# Reading a nanobody interface with CheD

The target is the probable chemoreceptor glutamine deamidase CheD, from bacteria: MPPEPPRTLPGYEHIKRYWDYHIHAHIAKILPGESYVTRHDEIITTVVGSCVSACIRDVVNNIGGMNHFMLPAQQLNSSEWEATHVSAAMRYGNYAMEHVVNEILKYGGKRQYLEVKLFGGGQIMKNMANIGQQNIEFVRNYVRLEGLKLVAEDLGDIYPRKIMFYPLTGLVRIKKLRAMEQAILEREKMYQSNLQKQPVGGDVDLF

The starting nanobody is: EVQLVESGGGLVQAGGSLRLSCVASGISSDFVAIAWYRQPPGNERDWVATINPFRKGYADSVKGRFTVSRDNAKNTLYLQMNSLEPEDTATYYCWDYFEDIWGQGTLVTVSS

Structure prediction before any mutation:
């Protein structure tokens, strides 16, 4: 019988988790638009194409998490945008990053102990030029402006990435994928389409 | 390119011991190579032991006799096999779950 998974933190009960007999660990698999934070010896995995994933941990207090997001379509007039407004895309990206950080802090982390690793932003969709680059620019700027310690990154290029993150140790493995590209493209197109159809979850309170 | 090479197999008497090594190459400092499997003659490949950053796991048939360990500085996975039985005769493989790659295997023969 597989061992019982540890209880999630509140709000993560919907995240798909399973015991992998081969790796002898619980795995939490997050999809585009999801995040997961844990204090337990779980592995978090995802596959990013043009999306980005931030792997964030407190190196002292044994808590960490991971997100998976892309910016929704942005306004075309960037000069106006820079001068006076925070776009819906910027609000969504800020939320995606701040949610993971704030959950870590809420459940015992300290900002001074956070380390960040960033992955993704590949150019995997020909007709969606610059999406990956926009995601990269956003997440690098966020980490810099918020004073978070960036300790590793693997961003850009033309491949999707499979990511496996051990929050309690900080270890991350990445594999650049070739054979899975079509299914990844379809999933990301669906995620992008959903972001366009709905009010961006940017009505969420940000700190 | 990631490559796994097993060594340390051979012929041993029942009750004896062997230590297998699996050396990984082409892997970054974040290496987490993971498991030993074995394939008895004429049979399918069976899980033997796993090590990850949190814990070690063993098949029931080897608990208390086999110990998995890792030297990250050498990118090497070990399998210490004690109190060997003829049923332990197999080709032993190491496996990196994340890359889904296997070594070529090392043969262990336990004579009665």
């Amino acid at each position: 019988m597989p061992p019982e998974p540890p209880r999630t933190l509140p709000g993560y009960e919907h995240i798909k988790r399973y015991w992998d007999y081969h790796i002898h660990a619980h795995i939490a698999k997050i999809l585009p638009g999801e995040s997961y934070v844990t204090r337990h010896d779980e592995i978090i995995t995802t596959v990013v194409g043009s999306c980005v994933s931030a792997c964030i941990r407190d190196v002292v207090n044994n808590i960490g998490g991971m997100n998976h997001f892309m910016l929704p379509a942005q306004q075309l007039n960037s000069s106006e945008w820079e001068a006076t407004h925070v776009s819906a895309a910027m609000r969504y990206g800020n939320y995606a990053m701040e949610h993971v950080v704030n959950e870590i802090l809420k459940y015992g982390g300290k900002r001074q102990y956070l380390e960040v690793k960033l992955f993704g932003g590949g150019q995997i969709m020909k007709n969606m030029a610059n999406i990956g680059q926009q995601n990269i620019e956003f997440v690098r700027n966020y980490v810099r402006l918020e004073g978070l310690k960036l300790v590793a990154e693997d961003l850009g290029d033309i491949y999707p990435r499979k990511i496996m993150f051990y929050p309690l140790t900080g270890l991350v493995r990445i594999k650049k994928l070739r054979a899975m590209e079509q299914a990844i493209l379809e999933r990301e197109k669906m995620y992008q389409s959903n972001l366009q159809k709905q009010p961006v979850g940017g009505d969420v309170d940000l700190f | 390119e990631v490559q796994l090479v097993e060594s340390g197999g051979g012929l041993v008497q029942a009750g004896g011991s062997l230590r297998l090594s699996c050396v990984a190459s082409g892997i970054s400092s974040d290496f987490v190579a993971i498991a030993w499997y074995r394939q008895p003659p004429g049979n399918e490949r069976d899980w033997v032991a796993t090590i990850n950053p949190f814990r070690k796991g063993y098949a029931d048939s080897v608990k208390g006799r086999f110990t998995v360990s890792r030297d990250n500085a050498k990118n090497t996975l070990y399998l210490q096999m004690n109190s060997l039985e003829p049923e332990d005769t197999a080709t032993y493989y190491c496996w990196d779950y994340f890359e889904d790659i296997w070594g070529q295997g090392t043969l262990v023969t336990v004579s009665s």

The site spans CheD's strands around Met164, Tyr166 and Arg173, plus neighboring loops, including the one bearing His22 and Ile23. Numbering is sequential along each chain, without an antibody scheme. Structures here are predicted, and binding outcomes are computed from them rather than measured.

Each variant adds nanobody mutations to the parent, the best design so far, and is compared with it.

## CDR2 and the target's loops

What does p.Asn52Leu/p.Gly57Asn do in CDR2?

Prediction: The pair is predicted to improve binding and is kept. Position 52 trades hydrogen bonds to the backbone of CheD's Ile23 and His24 for nonpolar contact with its Ala25, while Asn57 takes over bonding to that His24 backbone. The mutations may complement each other, but neither is tested alone.

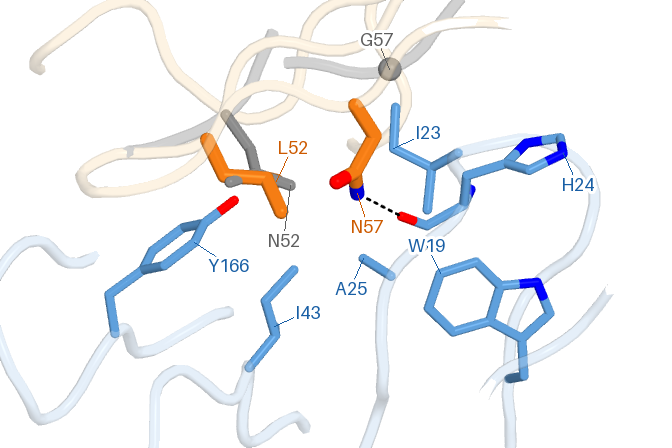
The p.Asn52Leu/p.Gly57Asn site, with old side chains gray, new ones orange, and CheD residues including Ile23, His24 and Ala25 blue. The close-ups each come from a single predicted structure, whose polar contacts are dashed; the text follows the consensus of the predictions, so the two can differ.

How does nearby p.Phe54Leu fare?

Prediction: It is predicted to boost binding greatly, giving a new parent. Both side chains lie against CheD's Leu168 and Thr169, and nanobody Phe98 gains contact with CheD's Ile163. Leucine may fit this loop more comfortably, though the contacts hardly explain so large a gain.

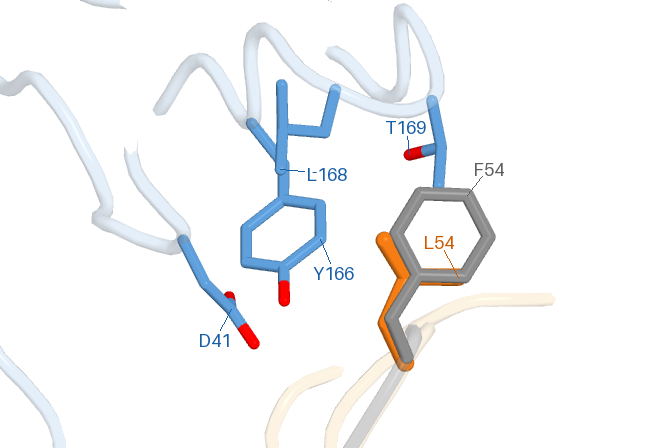
Mutation p.Phe54Leu beside CheD's Leu168 and Thr169.

What follows from p.Pro53Asn/p.Glu99Leu, in CDR2 and CDR3?

Prediction: Expect a much weaker binder; the parent stays. Asn53 keeps proline's contacts with CheD's Tyr166 and Thr169, but Leu99 loses the salt bridge to CheD's Lys175. Lost charge or lost proline rigidity could be responsible.

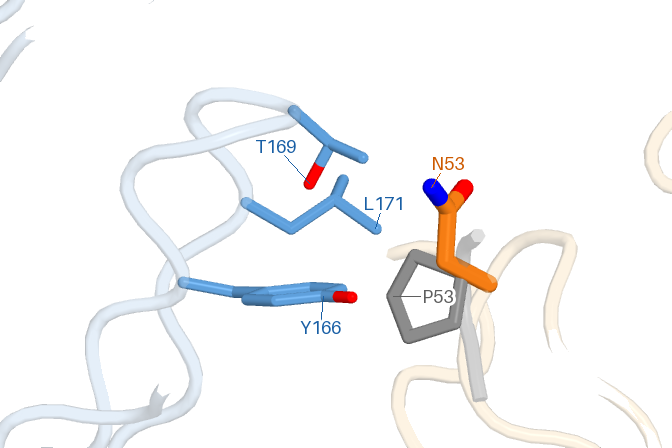
Mutation p.Pro53Asn near CheD's Tyr166, Thr169 and Leu171.

## The CDRs around the strand face

What about p.Phe31Gly/p.Ile34His in CDR1?

Prediction: This variant is predicted to destabilize the complex severely and is dropped. Gly31 only grazes CheD, and His34 loses isoleucine's light touch on CheD's Ile23. Such marginal contacts explain little; flexible glycine or polar histidine may unsettle the nanobody itself.

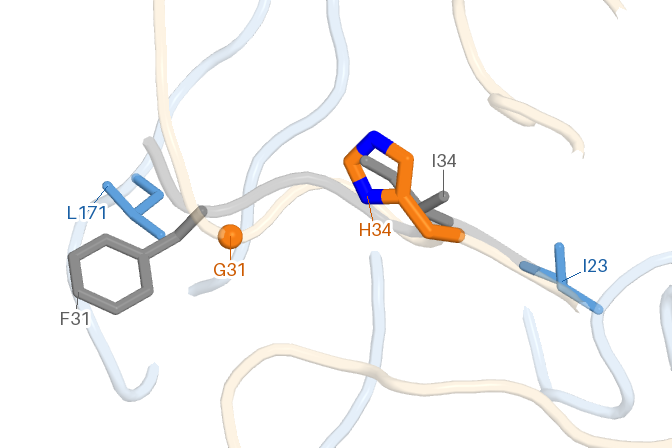
Mutations p.Phe31Gly/p.Ile34His with CheD's Ile23 and Leu171.

What happens when p.Val32Ala/p.Phe98Leu shrinks side chains in CDR1 and CDR3?

Prediction: The result is expected to be a stronger binder and becomes the parent. Ala32 settles against CheD's Tyr166 and Leu171, where valine made only glancing contacts. Leu98 retains most of phenylalanine's partners, including CheD's Met164 and Ile174. Smaller residues may seat better, even though nanobody Glu99 loses its salt bridge.

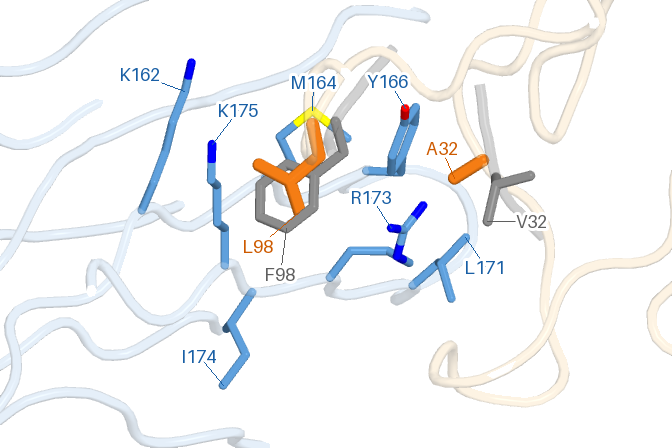
Mutations p.Val32Ala/p.Phe98Leu among CheD's Met164, Tyr166, Leu171 and Arg173.

How does p.Arg55Phe affect CDR2?

Prediction: It is predicted to diminish binding, so arginine stays. The salt bridge to CheD's Asp41 gives way to faint contact, and an uncharged ring is probably a poor partner for that carboxylate.

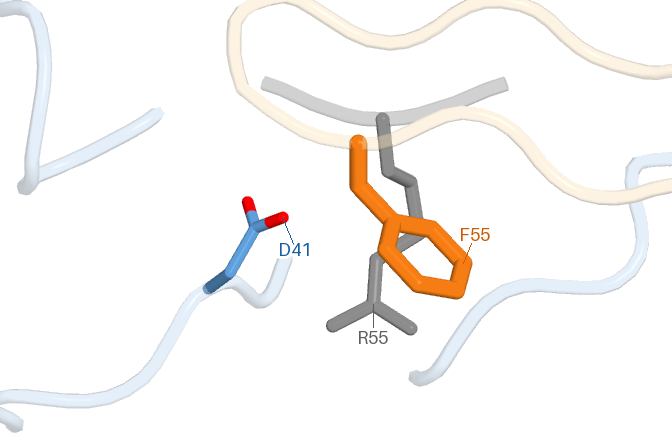
Mutation p.Arg55Phe opposite CheD's Asp41.

And p.Glu99Ala in CDR3?

Prediction: Binding is predicted to remain about the same, and the parent stands. Alanine stops resting against CheD's Lys175 but preserves the backbone hydrogen bond to it, suggesting that the glutamate side chain adds little.

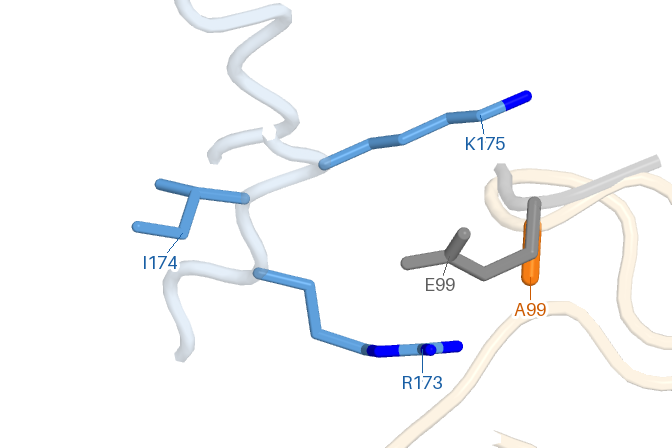
Mutation p.Glu99Ala alongside CheD's Arg173, Ile174 and Lys175.

What does p.Pro53Ala do in CDR2?

Prediction: It is predicted to impair binding sharply and is discarded. Alanine still meets CheD's Tyr166 and adds its Thr169, so local packing does not explain the loss. Proline's ring restricts the backbone and may hold CDR2 in shape.

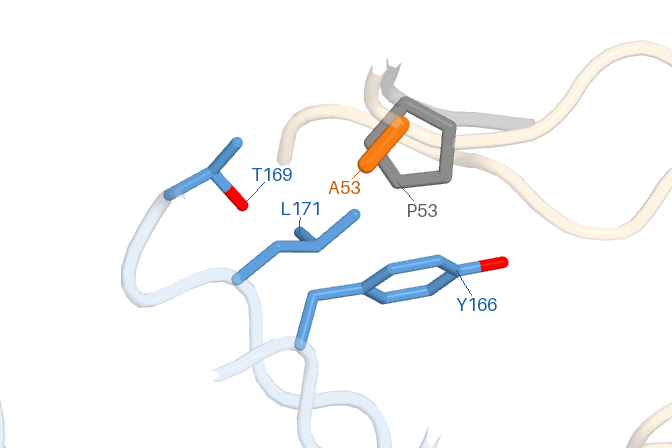
Mutation p.Pro53Ala facing CheD's Tyr166 and Thr169.

How does CDR3 respond to p.Asp96Asn/p.Leu98Arg?

Prediction: The pair is predicted to destabilize the complex greatly and is set aside. No reliable binding arrangement emerges, leaving the new contacts unknown. Plausibly, it hurts to remove the charge paired with CheD's Arg173, or to add a positive one near its Lys162 and Lys175.

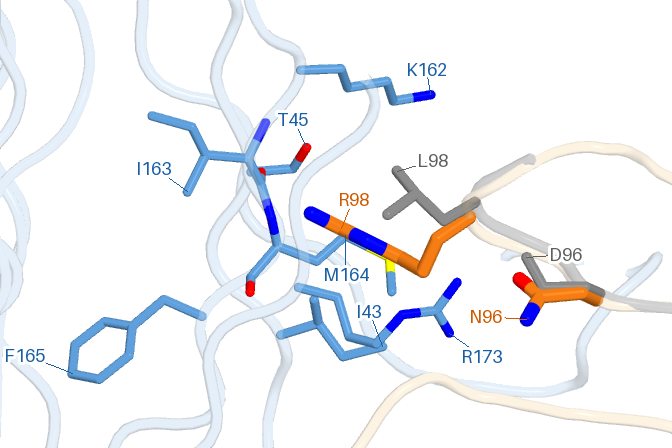
Variant p.Asp96Asn/p.Leu98Arg superimposed on the parent's pose, near CheD's Lys162, Met164 and Arg173.

What if p.Leu98Phe restores the original CDR3 ring?

Prediction: This is expected to be a weaker binder, so Leu98 remains. Phenylalanine adds contact with CheD's Ile163, and nanobody Glu99 regains its salt bridge, but nanobody Ala32 loses CheD's Leu171. With position 98 isolated, leucine appears to fit better despite touching less.

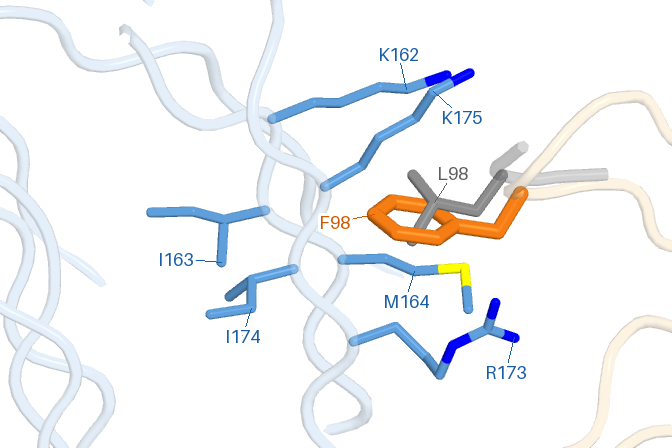
Mutation p.Leu98Phe against CheD's Ile163, Met164 and Lys175.

## Where the target's loops meet its strands

What comes of p.Ala33Lys/p.Pro53Val, in CDR1 and CDR2?

Prediction: The combination is predicted to diminish binding drastically and is dropped. The nanobody cannot be placed with confidence. Lysine may crowd the spot where alanine meets CheD's Ile23, though losing proline beside CheD's Tyr166 could suffice.

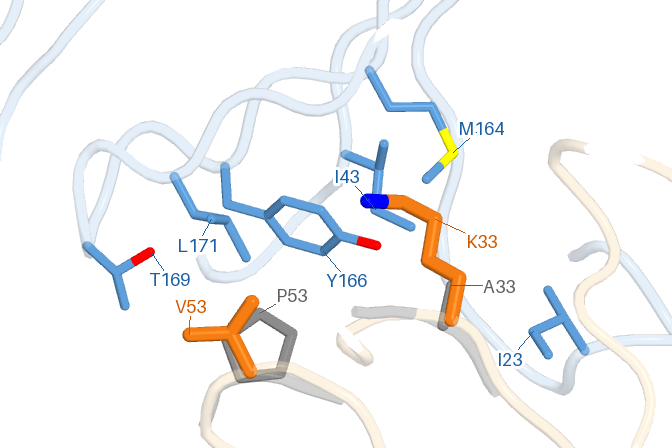
Variant p.Ala33Lys/p.Pro53Val overlaid on the parent's pose, with CheD's Ile23, Met164 and Tyr166.

What about p.Ile27Glu/p.Trp95Phe, in CDR1 and CDR3?

Prediction: A far weaker binder is expected, leaving the parent in place. Nanobody Glu27 loses isoleucine's contact with CheD's Arg173 without forming a salt bridge. Phe95 keeps CheD's His22 but, unlike tryptophan, misses its Ile23. Either loss of packing could matter.

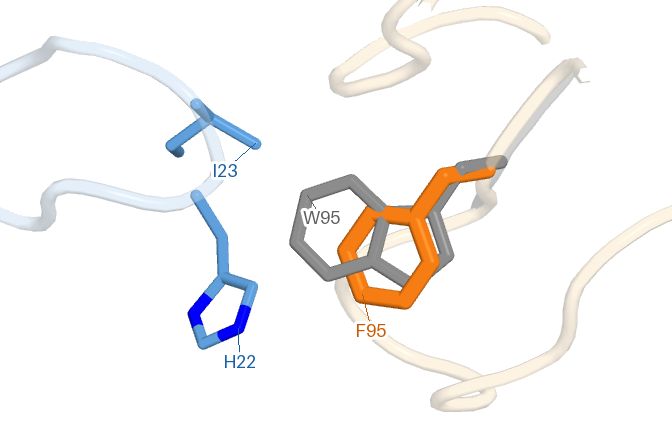
Mutation p.Trp95Phe beside CheD's His22 and Ile23.

How does p.Ala32Val/p.Leu98Tyr fare in those same loops?

Prediction: It is predicted to impair binding heavily and is not kept. Val32 exchanges CheD's Tyr166 for its Arg173, while Tyr98 loses CheD's Lys162 and Lys175. Added bulk at either position may disturb seating on the strands.

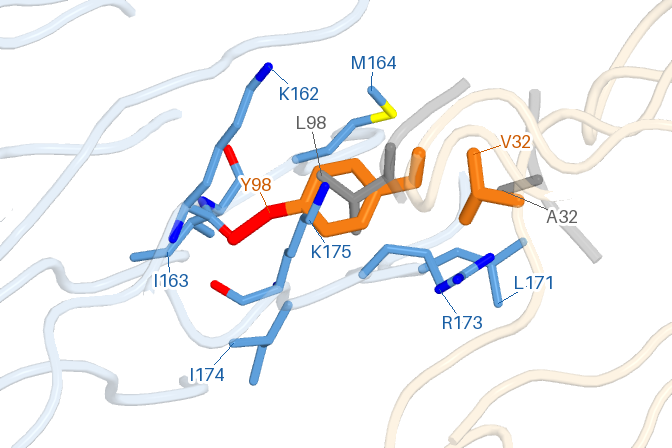
Mutations p.Ala32Val/p.Leu98Tyr near CheD's Met164, Leu171 and Arg173.

What does p.Leu54Met/p.Asn57Leu mean for CDR2?

Prediction: The pair is predicted to destabilize the complex markedly, so the parent continues. Methionine preserves leucine's contacts, whereas Leu57 merely leans on CheD's His24, unable to replace asparagine's hydrogen bond. Nanobody Leu52 also loses CheD's Ala25. The missing bond is a plausible cause, but methionine may contribute.

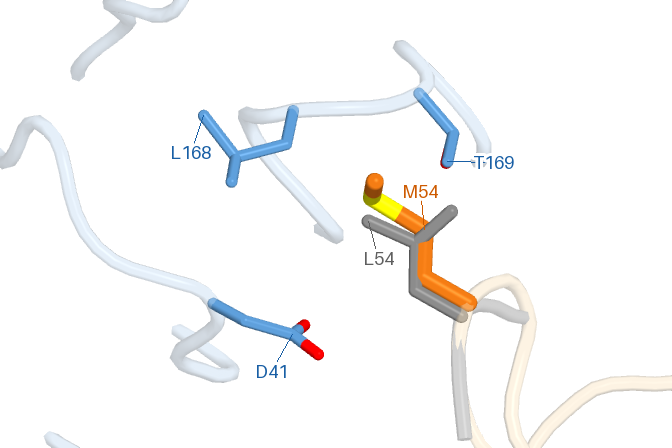
Mutation p.Leu54Met with CheD's Asp41, Leu168 and Thr169.

## CDR1 and CDR3 around the target's Met164

What happens with p.Phe31Leu in CDR1?

Prediction: It is predicted to stabilize the complex and is carried forward. Phenylalanine only brushes CheD's Leu171, and leucine has no persistent partner. Nearby, nanobody Ala33 gains CheD's Met164 while Ala32 loses CheD's Leu171, so the benefit may come indirectly from a shift in CDR1.

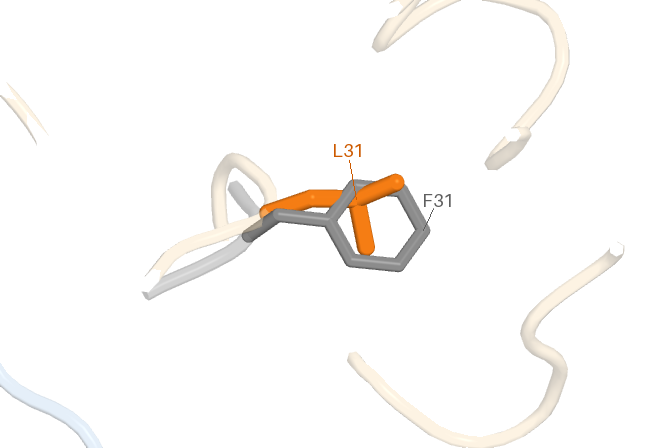
Mutation p.Phe31Leu, with no CheD residue close enough to draw.

And p.Ser29Asp/p.Ala33Gly, also in CDR1?

Prediction: Predicted binding is essentially unchanged, and the parent is retained. Nanobody Asp29 and Asp30 now rest on CheD's Leu171, while Gly33 gives up alanine's contact with CheD's Met164. Gain and loss may cancel.

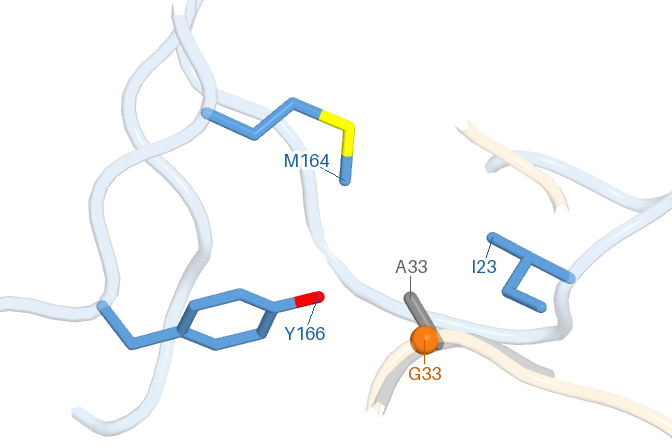
Mutation p.Ala33Gly near CheD's Ile23, Met164 and Tyr166.

What does p.Tyr97Arg do in CDR3?

Prediction: It is predicted to impair binding, so tyrosine stays. Arginine forms a salt bridge with CheD's Asp20, but loses the target's Ile27 and Met164 and approaches its positive Lys162. Lost packing and repulsion probably outweigh the new ion pair.

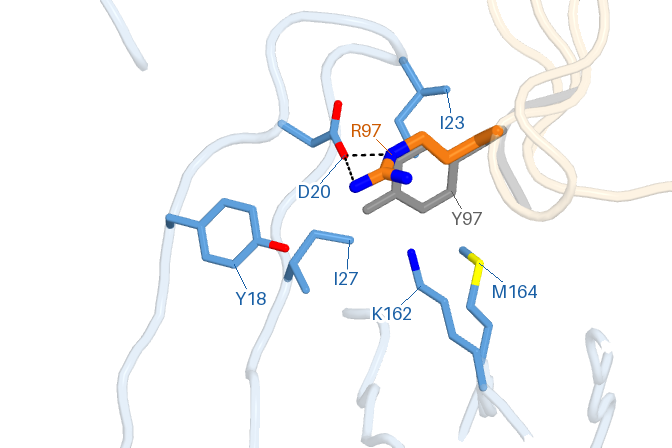
Mutation p.Tyr97Arg among CheD's Asp20, Ile27, Lys162 and Met164.

## The whole interface

The best design overall carries p.Phe31Leu/p.Val32Ala/p.Asn52Leu/p.Phe54Leu/p.Gly57Asn/p.Phe98Leu and is expected to be a much stronger binder than the start.

Its sequence is: EVQLVESGGGLVQAGGSLRLSCVASGISSDLAAIAWYRQPPGNERDWVATILPLRKNYADSVKGRFTVSRDNAKNTLYLQMNSLEPEDTATYYCWDYLEDIWGQGTLVTVSS

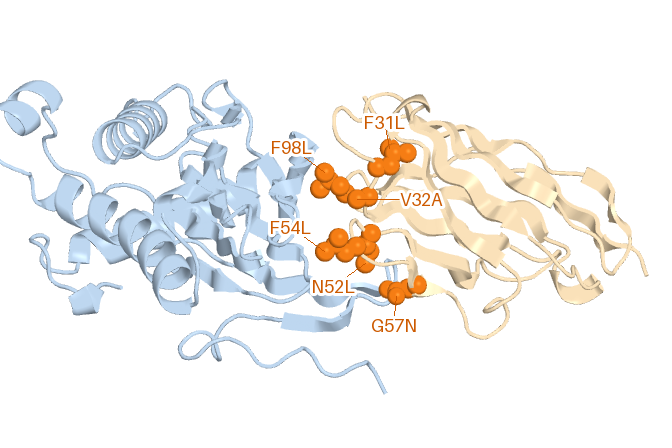
The final complex, with CheD pale blue, the nanobody pale orange and side chains that differ from the start as orange spheres.

On CheD's strands, the predictions favor compact nonpolar side chains: nanobody Leu98 against the target's Met164 and Ile174, and probably Ala32 against its Tyr166. They retain nanobody Trp95 and Tyr97 around CheD's Ile23, and acidic Asp96 opposite CheD's Arg173. Leucine is also preferred at nanobody position 31, apparently indirectly.

In CDR2, they favor proline at 53, leucine at 54, and nonpolar Leu52 together with Asn57, which hydrogen-bonds to the backbone of CheD's His24. Arginine is preferred to phenylalanine at 55, although its salt bridge is not among the final contacts.

The predictions argue against replacing nanobody Pro53, placing aromatic rings at 54 or 98, and introducing arginine into CDR3 near CheD's Lys162.